Q: A phenylalanine on a target strand lies against three side chains of this minibinder. The target is an invasion associated locus B family protein.

Target sequence: MRQRWMPVVLLLLVTWLAPAAPAGAQSPELKGTYRDWNLFVYKDKSGRVCYIASEPQKMQGDYSKRGPAAVLVAKFPIKPPNVQVSVQAGYPYKKNSTVTMKIDKKTYSLFTDGENAFARTAKEDKRIIEAMKKGRKMTVRGTSRKGTYSLDTYSLLGFTKAYRAMLDACKK

Starting binder: MLKVKVNGKEFEFDLSKMSEEEREKGFEEVKKAVLEEIKKNGKAPMIIITVGDRKYMLNNRKEDKLEDNLLSLLRFVAREYQ

Co-folded model of the target and the binder:
């Protein structure tokens, strides 16, 4: 792969369009955008995974350095149907802490591991997804290893359409 | 059984038959495979971890965070599935 900053040359800025995924085999492919949610399909020799993702509209907190934050919902084309909610914080969570999602008046807790958080059970994944279908925004609060916090606000606009598109894309 | 998929490579861990030391050696091989993919492609591949009826998609691609994101999750999953 050529080094991107030859770039000068490339006022074309082609590499600017989608720096999130590398060109070439095994990169997630953007398949659709539904308001604030994007559908990706990842396929390699191991199979196919479809997921929808969104980045926060608002990021609050006391952190010194933070990588990309996102909430993802993934579907694996196996039986029984397997869906998974996850959070990427962009920083390592405090060990043994929980991440709190709030949608409308309901609160959901996720366990933490490194920079990620997951629901404890498949049943809880489904409860969160149903709440996301009905809500308009969601907050995600986590705690860093240094005791600082983040409070991120996500839009749920487009979630239901993106979710249905995800199920359809990984139907098998 | 714990399975890890890294860009077409599969690792299988029969947790009931492996010592903690054997698990750690295997987890390091998964890390090595991810590092090789990063070297080849400039970013980590998607990592799919399967245990029982659960799957985890790990899309965090920072090379210097593999201990925190990958190995920690593998150890957690191995411990909880036990």

Which residue is it, and how are mutants compared?

A: It is target F76, touched by binder I48, K55 and M57. All structures and binding changes here are computed, reflecting how a model judges each interface, with nothing measured. Each mutant is compared with the parent sequence, the best binder so far. Mutated residues are always the binder's, and their contact partners the target's.

Q: What does T50E do, on strand 3?

A: T50 has no steady target contact. Predicted affinity falls, and no reliable pose emerges to explain why.

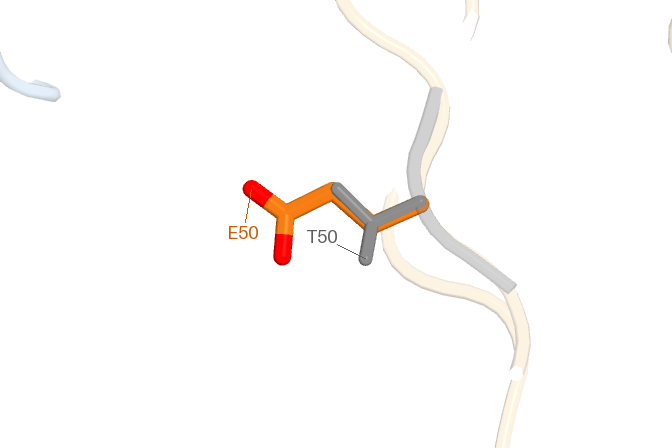
T50E overlaid on the parent pose, old side chain gray and new orange, with no target residue (otherwise blue) close enough to draw. Dashes in these pictures mark polar contacts in a single prediction; the text follows the consensus of the predictions, so the two can differ.

Q: And N7L, Y56F, M57Q and D68R together?

A: N7 grazes the target, Y56 touches F118, M57 rests against Y51, A74 and F76, and D68 pairs with R145. Predicted affinity decreases. The pose is uncertain, but lost hydrophobic packing or repulsion from R145 could contribute.

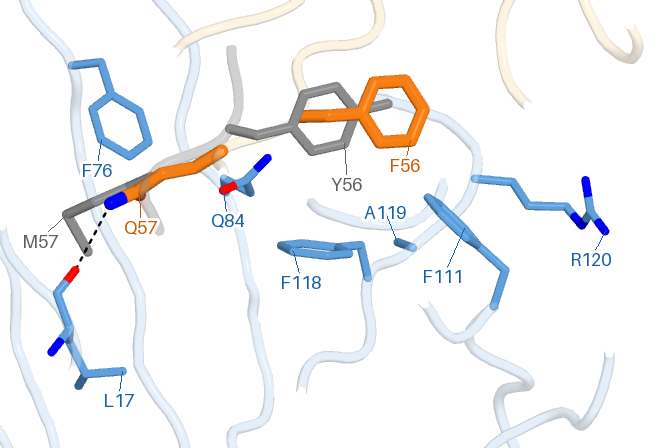
M57Q and Y56F with target F76, Q84, F111 and F118.

Q: What about L73R, in helix 3?

A: L73 lies against target D113 and F118. The mutant is predicted to bind more weakly, with no dependable pose. Arginine may suit the aromatic neighbor poorly, despite the nearby acid.

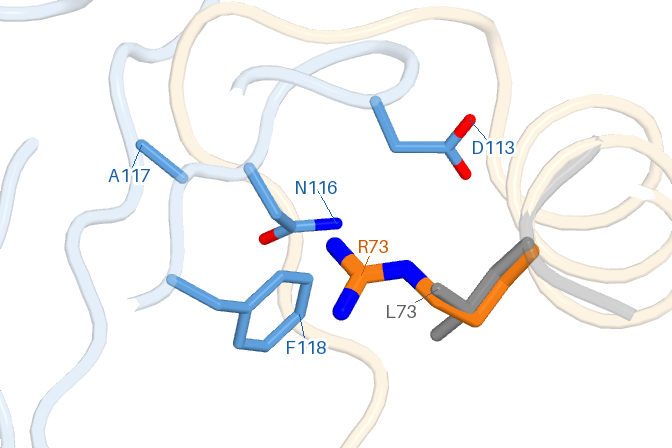
L73R overlaid on the parent pose, with target D113 and F118.

Q: How does M57L fare, on strand 4?

A: M57 covers target Y51, A74 and F76, and its backbone hydrogen-bonds to Q84. Predicted affinity falls. Leucine's contacts are unresolved, but its branched shape may fit less well than flexible methionine.

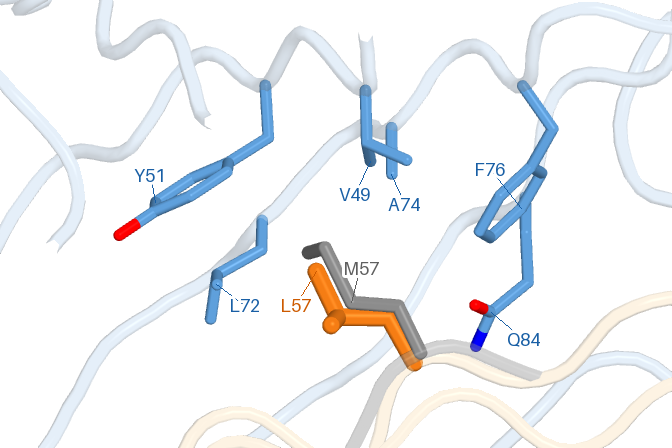
M57L with target Y51, A74 and F76.

Q: Suppose M57L comes with N7H, D53L and D68E?

A: In the loops, N7 makes glancing contacts, D53's backbone bonds to target N82, and D68 forms a salt bridge with R145. Predicted affinity decreases, and the placement is unclear. M57L may suffice to explain the drop.

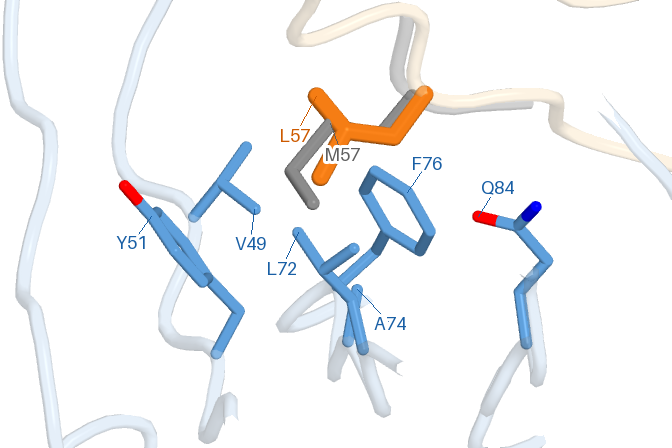
M57L overlaid on the parent pose, with target Y51, A74 and F76.

Q: What of K5H, K55V, L58T and S72D?

A: K5 bonds to target S46, K55 touches F76 and I78, L58 grazes N116, and S72 bonds to D113. Predicted affinity falls. No pose is trustworthy, though aspartate might repel D113.

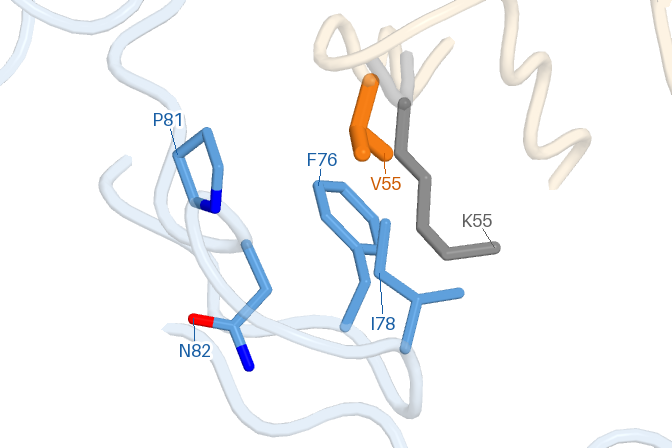
K55V with target F76, I78 and N82.

Q: And N59H, R61N, N69S and L73M?

A: N59 and R61 make little contact, N69 bonds to target E115's backbone, and L73 meets D113 and F118. This mutant is predicted to bind more weakly. Its geometry is unsettled, and the mutations' effects cannot be separated.

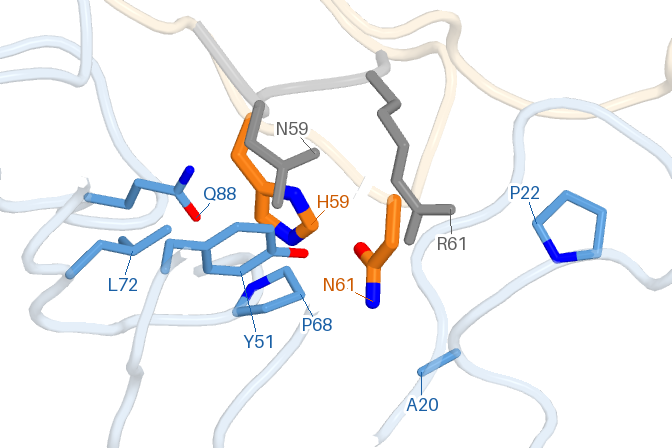
N59H and R61N overlaid on the parent pose, with target Y51, L72 and Q88.

Q: What happens with M46R, Y56E, N69E and S72D?

A: M46 touches target Y42, V49 and Y51, while the others meet F118, E115 and D113, respectively. Predicted affinity decreases, without a clear pose. Charges facing hydrophobic patches and acids facing acids are plausible causes.

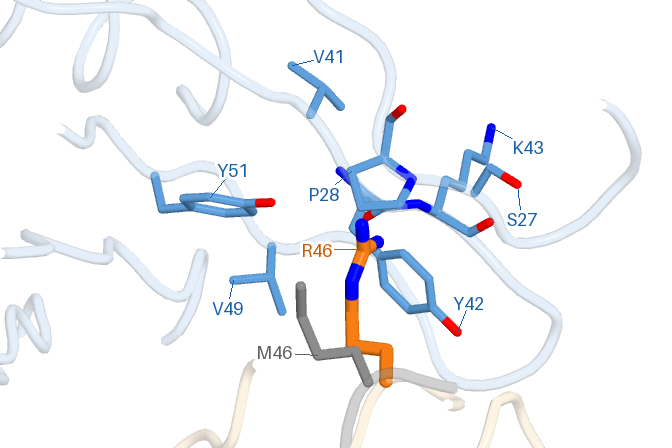
M46R overlaid on the parent pose, with target Y42, V49 and Y51.

Q: How about M46H, K55H, D68M and L73Y?

A: Their original partners include target Y42, F76, R145 and F118, respectively. Predicted affinity falls. The new contacts are unknown, although methionine cannot keep the salt bridge.

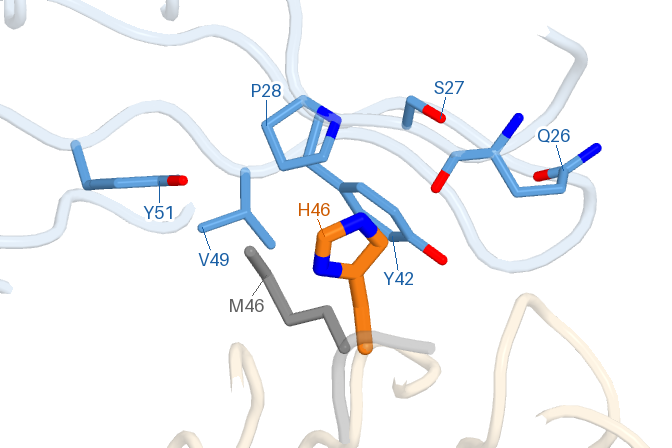
M46H overlaid on the parent pose, with target Y42, V49 and Y51.

Q: What does K55A do, on strand 4?

A: K55 leans on target F76 and I78. Predicted affinity rises sharply, and this becomes the parent sequence. In a shifted pose, A55 still touches F76 and gains a backbone hydrogen bond to Q84, while binder K5 pairs with target D44. A smaller side chain probably lets the strand settle closer.

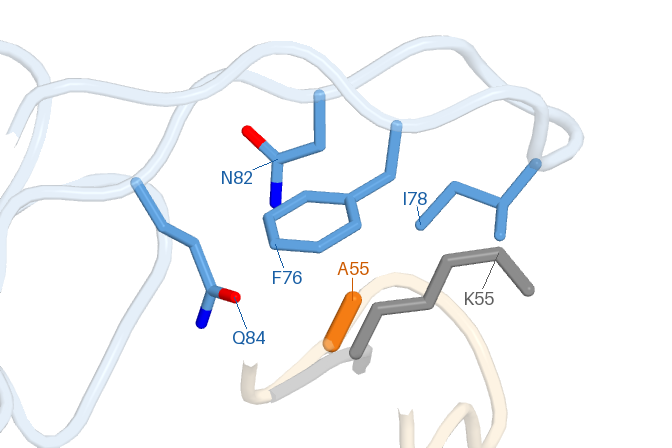
K55A with target F76, I78, N82 and Q84.

Q: From there, what about M46F, M57N, E63P and N69D?

A: M46 now touches target Y42, M57 meets Y51 and F76, E63 bonds to E115 and N116, and N69 touches G114. Predicted affinity decreases greatly. The pose shifts and F46 adds P28 and V49, but N57 loses Y51, P63 loses its contacts, and D69 only skims the target. Those losses may outweigh the added packing.

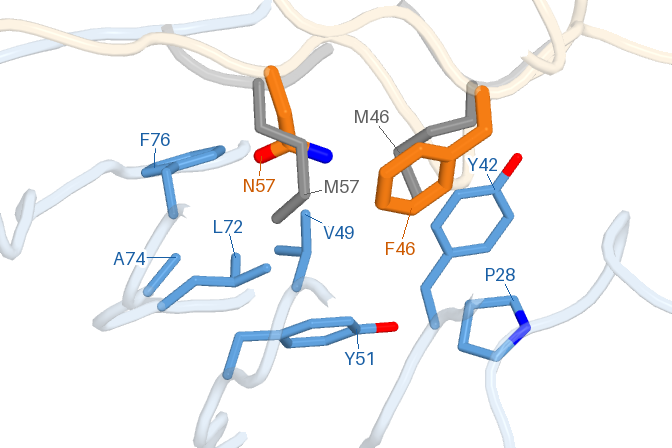
M57N and M46F with target P28, Y42, Y51 and F76.

Q: And E12L, R54Y, A55G and S72E?

A: E12 has no steady partner. R54 bonds to the backbone of target A119 and T121 and pairs with D125, A55 touches F76, and S72 bonds to D113. The mutant is predicted to bind far more weakly. Y54 trades the salt bridge for a hydrogen bond, G55 loses F76, and E72 only grazes D113. Any of these could matter.

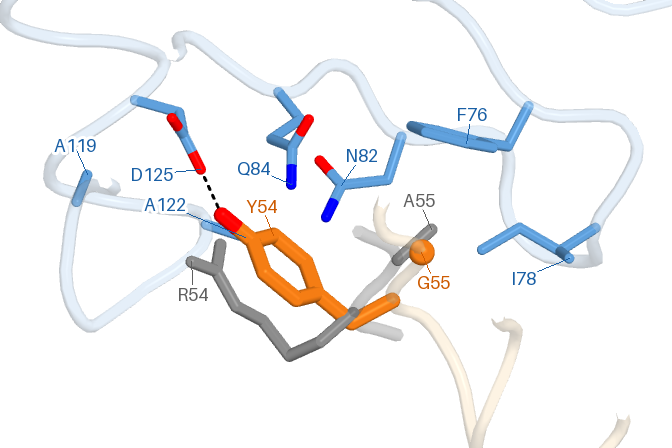
R54Y and A55G with target F76, Q84, A122 and D125.

Q: How does L58M compare, on strand 4?

A: L58 rests on target F118 in this parent sequence. Predicted affinity falls. Methionine merely brushes N116, and binder Y56 and L73 lose target F111, suggesting that leucine supports the neighboring packing.

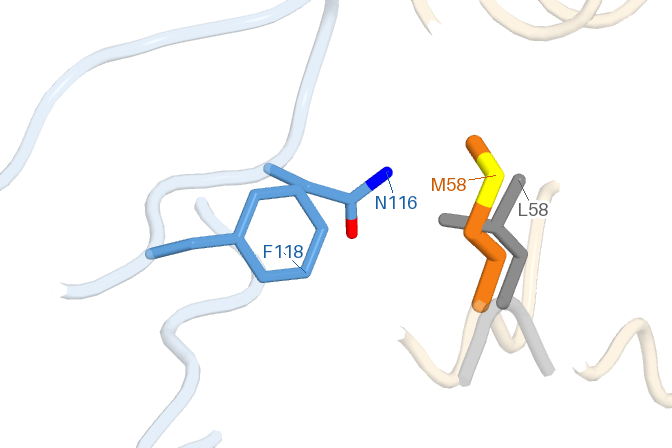
L58M with target N116 and F118.

Q: What about F13Y, on strand 2?

A: F13 lacks a steady target contact. Predicted affinity is essentially unchanged, and the parent sequence stays. Although binder L73 loses its packing against target D113, tyrosine also stays out of the interface, which probably explains the tolerance.

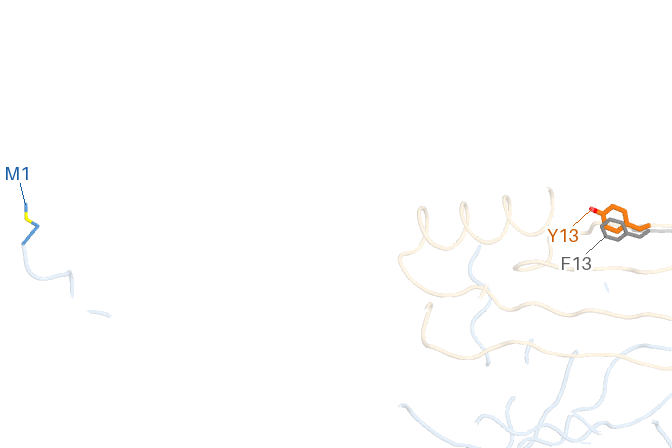
F13Y with target M1.

Q: And L58N?

A: This again replaces the leucine against target F118. Predicted affinity decreases steeply. Asparagine only grazes N116, binder Y56 loses target F111, and binder N59 loses its bond to Q88. A polar side chain may disturb this hydrophobic cluster more than methionine does.

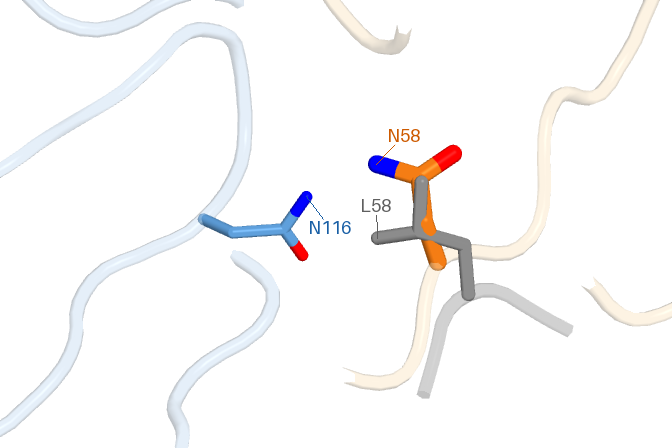
L58N with target N116, the parent binder overlaid on the new pose.

Q: What about E10H, E12Q, K62F and L73H?

A: E10 and E12 have no steady partners, K62 brushes target E115, and L73 lies against F111 and D113. The mutant is predicted to bind much more weakly. Without a reliable pose the cause is uncertain, though losing the hydrophobic leucine is a candidate.

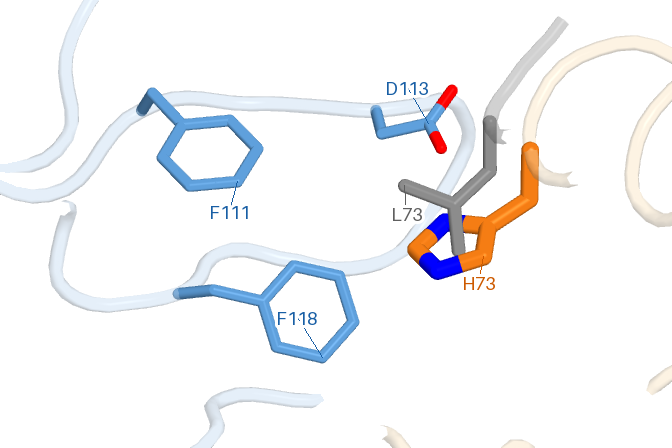
L73H with target F111, D113 and F118.

Q: What does R54L do, on strand 4?

A: R54 holds target D125 by a salt bridge and A119 and T121 by hydrogen bonds. Predicted affinity falls sharply. The pose shifts, and leucine touches T121 and A122 without those bonds. Packing apparently cannot replace arginine's polar interactions.

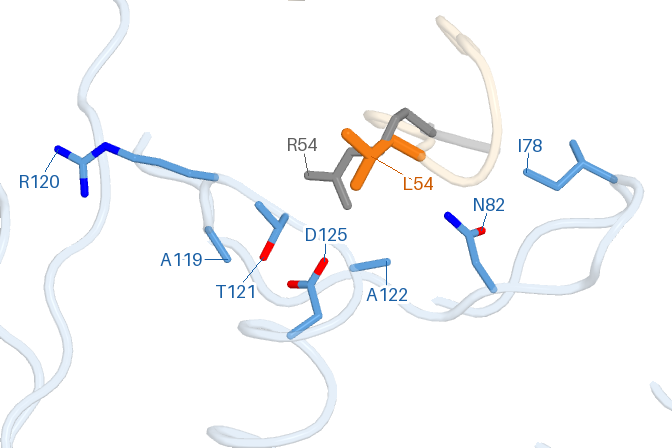
R54L with target A119, T121, A122 and D125.

Q: And V34A, T50E, R61L and F76K?

A: V34 and R61 lack steady contacts, T50 now touches target I78, and the binder's own F76, in helix 3, rests on target F111. Predicted affinity increases greatly, and all four mutations are kept. In a shifted pose, K76 lies against F111 and D113, E50 keeps I78, and A34 and L61 remain outside the interface. Lysine may offer its carbon chain to the ring and its charge to the acidic surroundings, but no mutation can be credited alone.

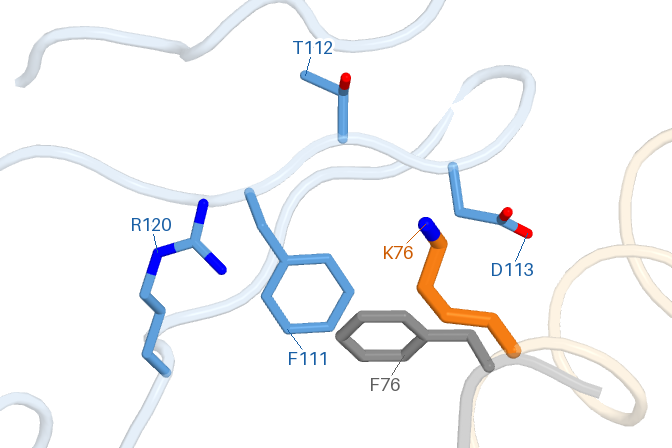
Binder F76K with target F111, T112, D113 and R120.

Q: Which sequence ranks best overall?

A: The one carrying V34A, T50E, K55A, R61L and F76K. It is predicted to bind far more tightly than the start, with a confidently modelled interface.

Final binder: MLKVKVNGKEFEFDLSKMSEEEREKGFEEVKKAALEEIKKNGKAPMIIIEVGDRAYMLNNLKEDKLEDNLLSLLRKVAREYQ

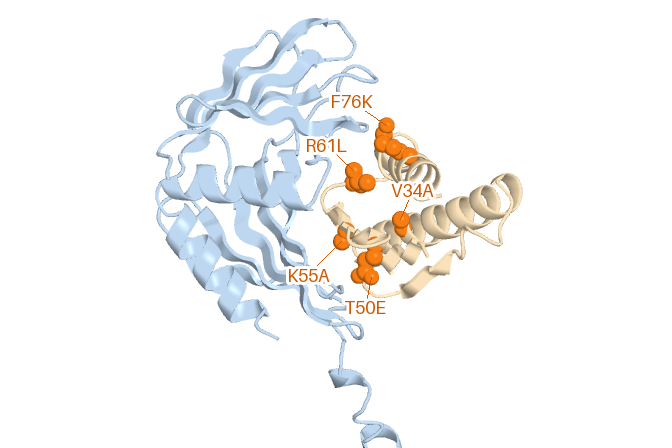
The final complex, target pale blue and binder pale orange, with side chains that differ from the start as orange spheres.

Q: What does this target want from a binder?

A: The predictions favor an interface built around binder strand 4. Arginine at 54 pairs with target D125, a small alanine at 55 touches F76 and bonds to Q84 through its backbone, tyrosine at 56 covers F111 and F118, and methionine at 57 meets Y51 and F76. Leucine is preferred at 58, although its F118 contact is absent from the final pose.

Beyond that strand, the favored binder keeps hydrophobic M46 and I48, acidic D68 opposite target R145, and S72, L73 and K76 around target D113. The predictions disfavor leucine at 54 or 57, methionine or asparagine at 58, and arginine at 73. Acids at 72 also look unfavorable, though that evidence comes only from combined mutations.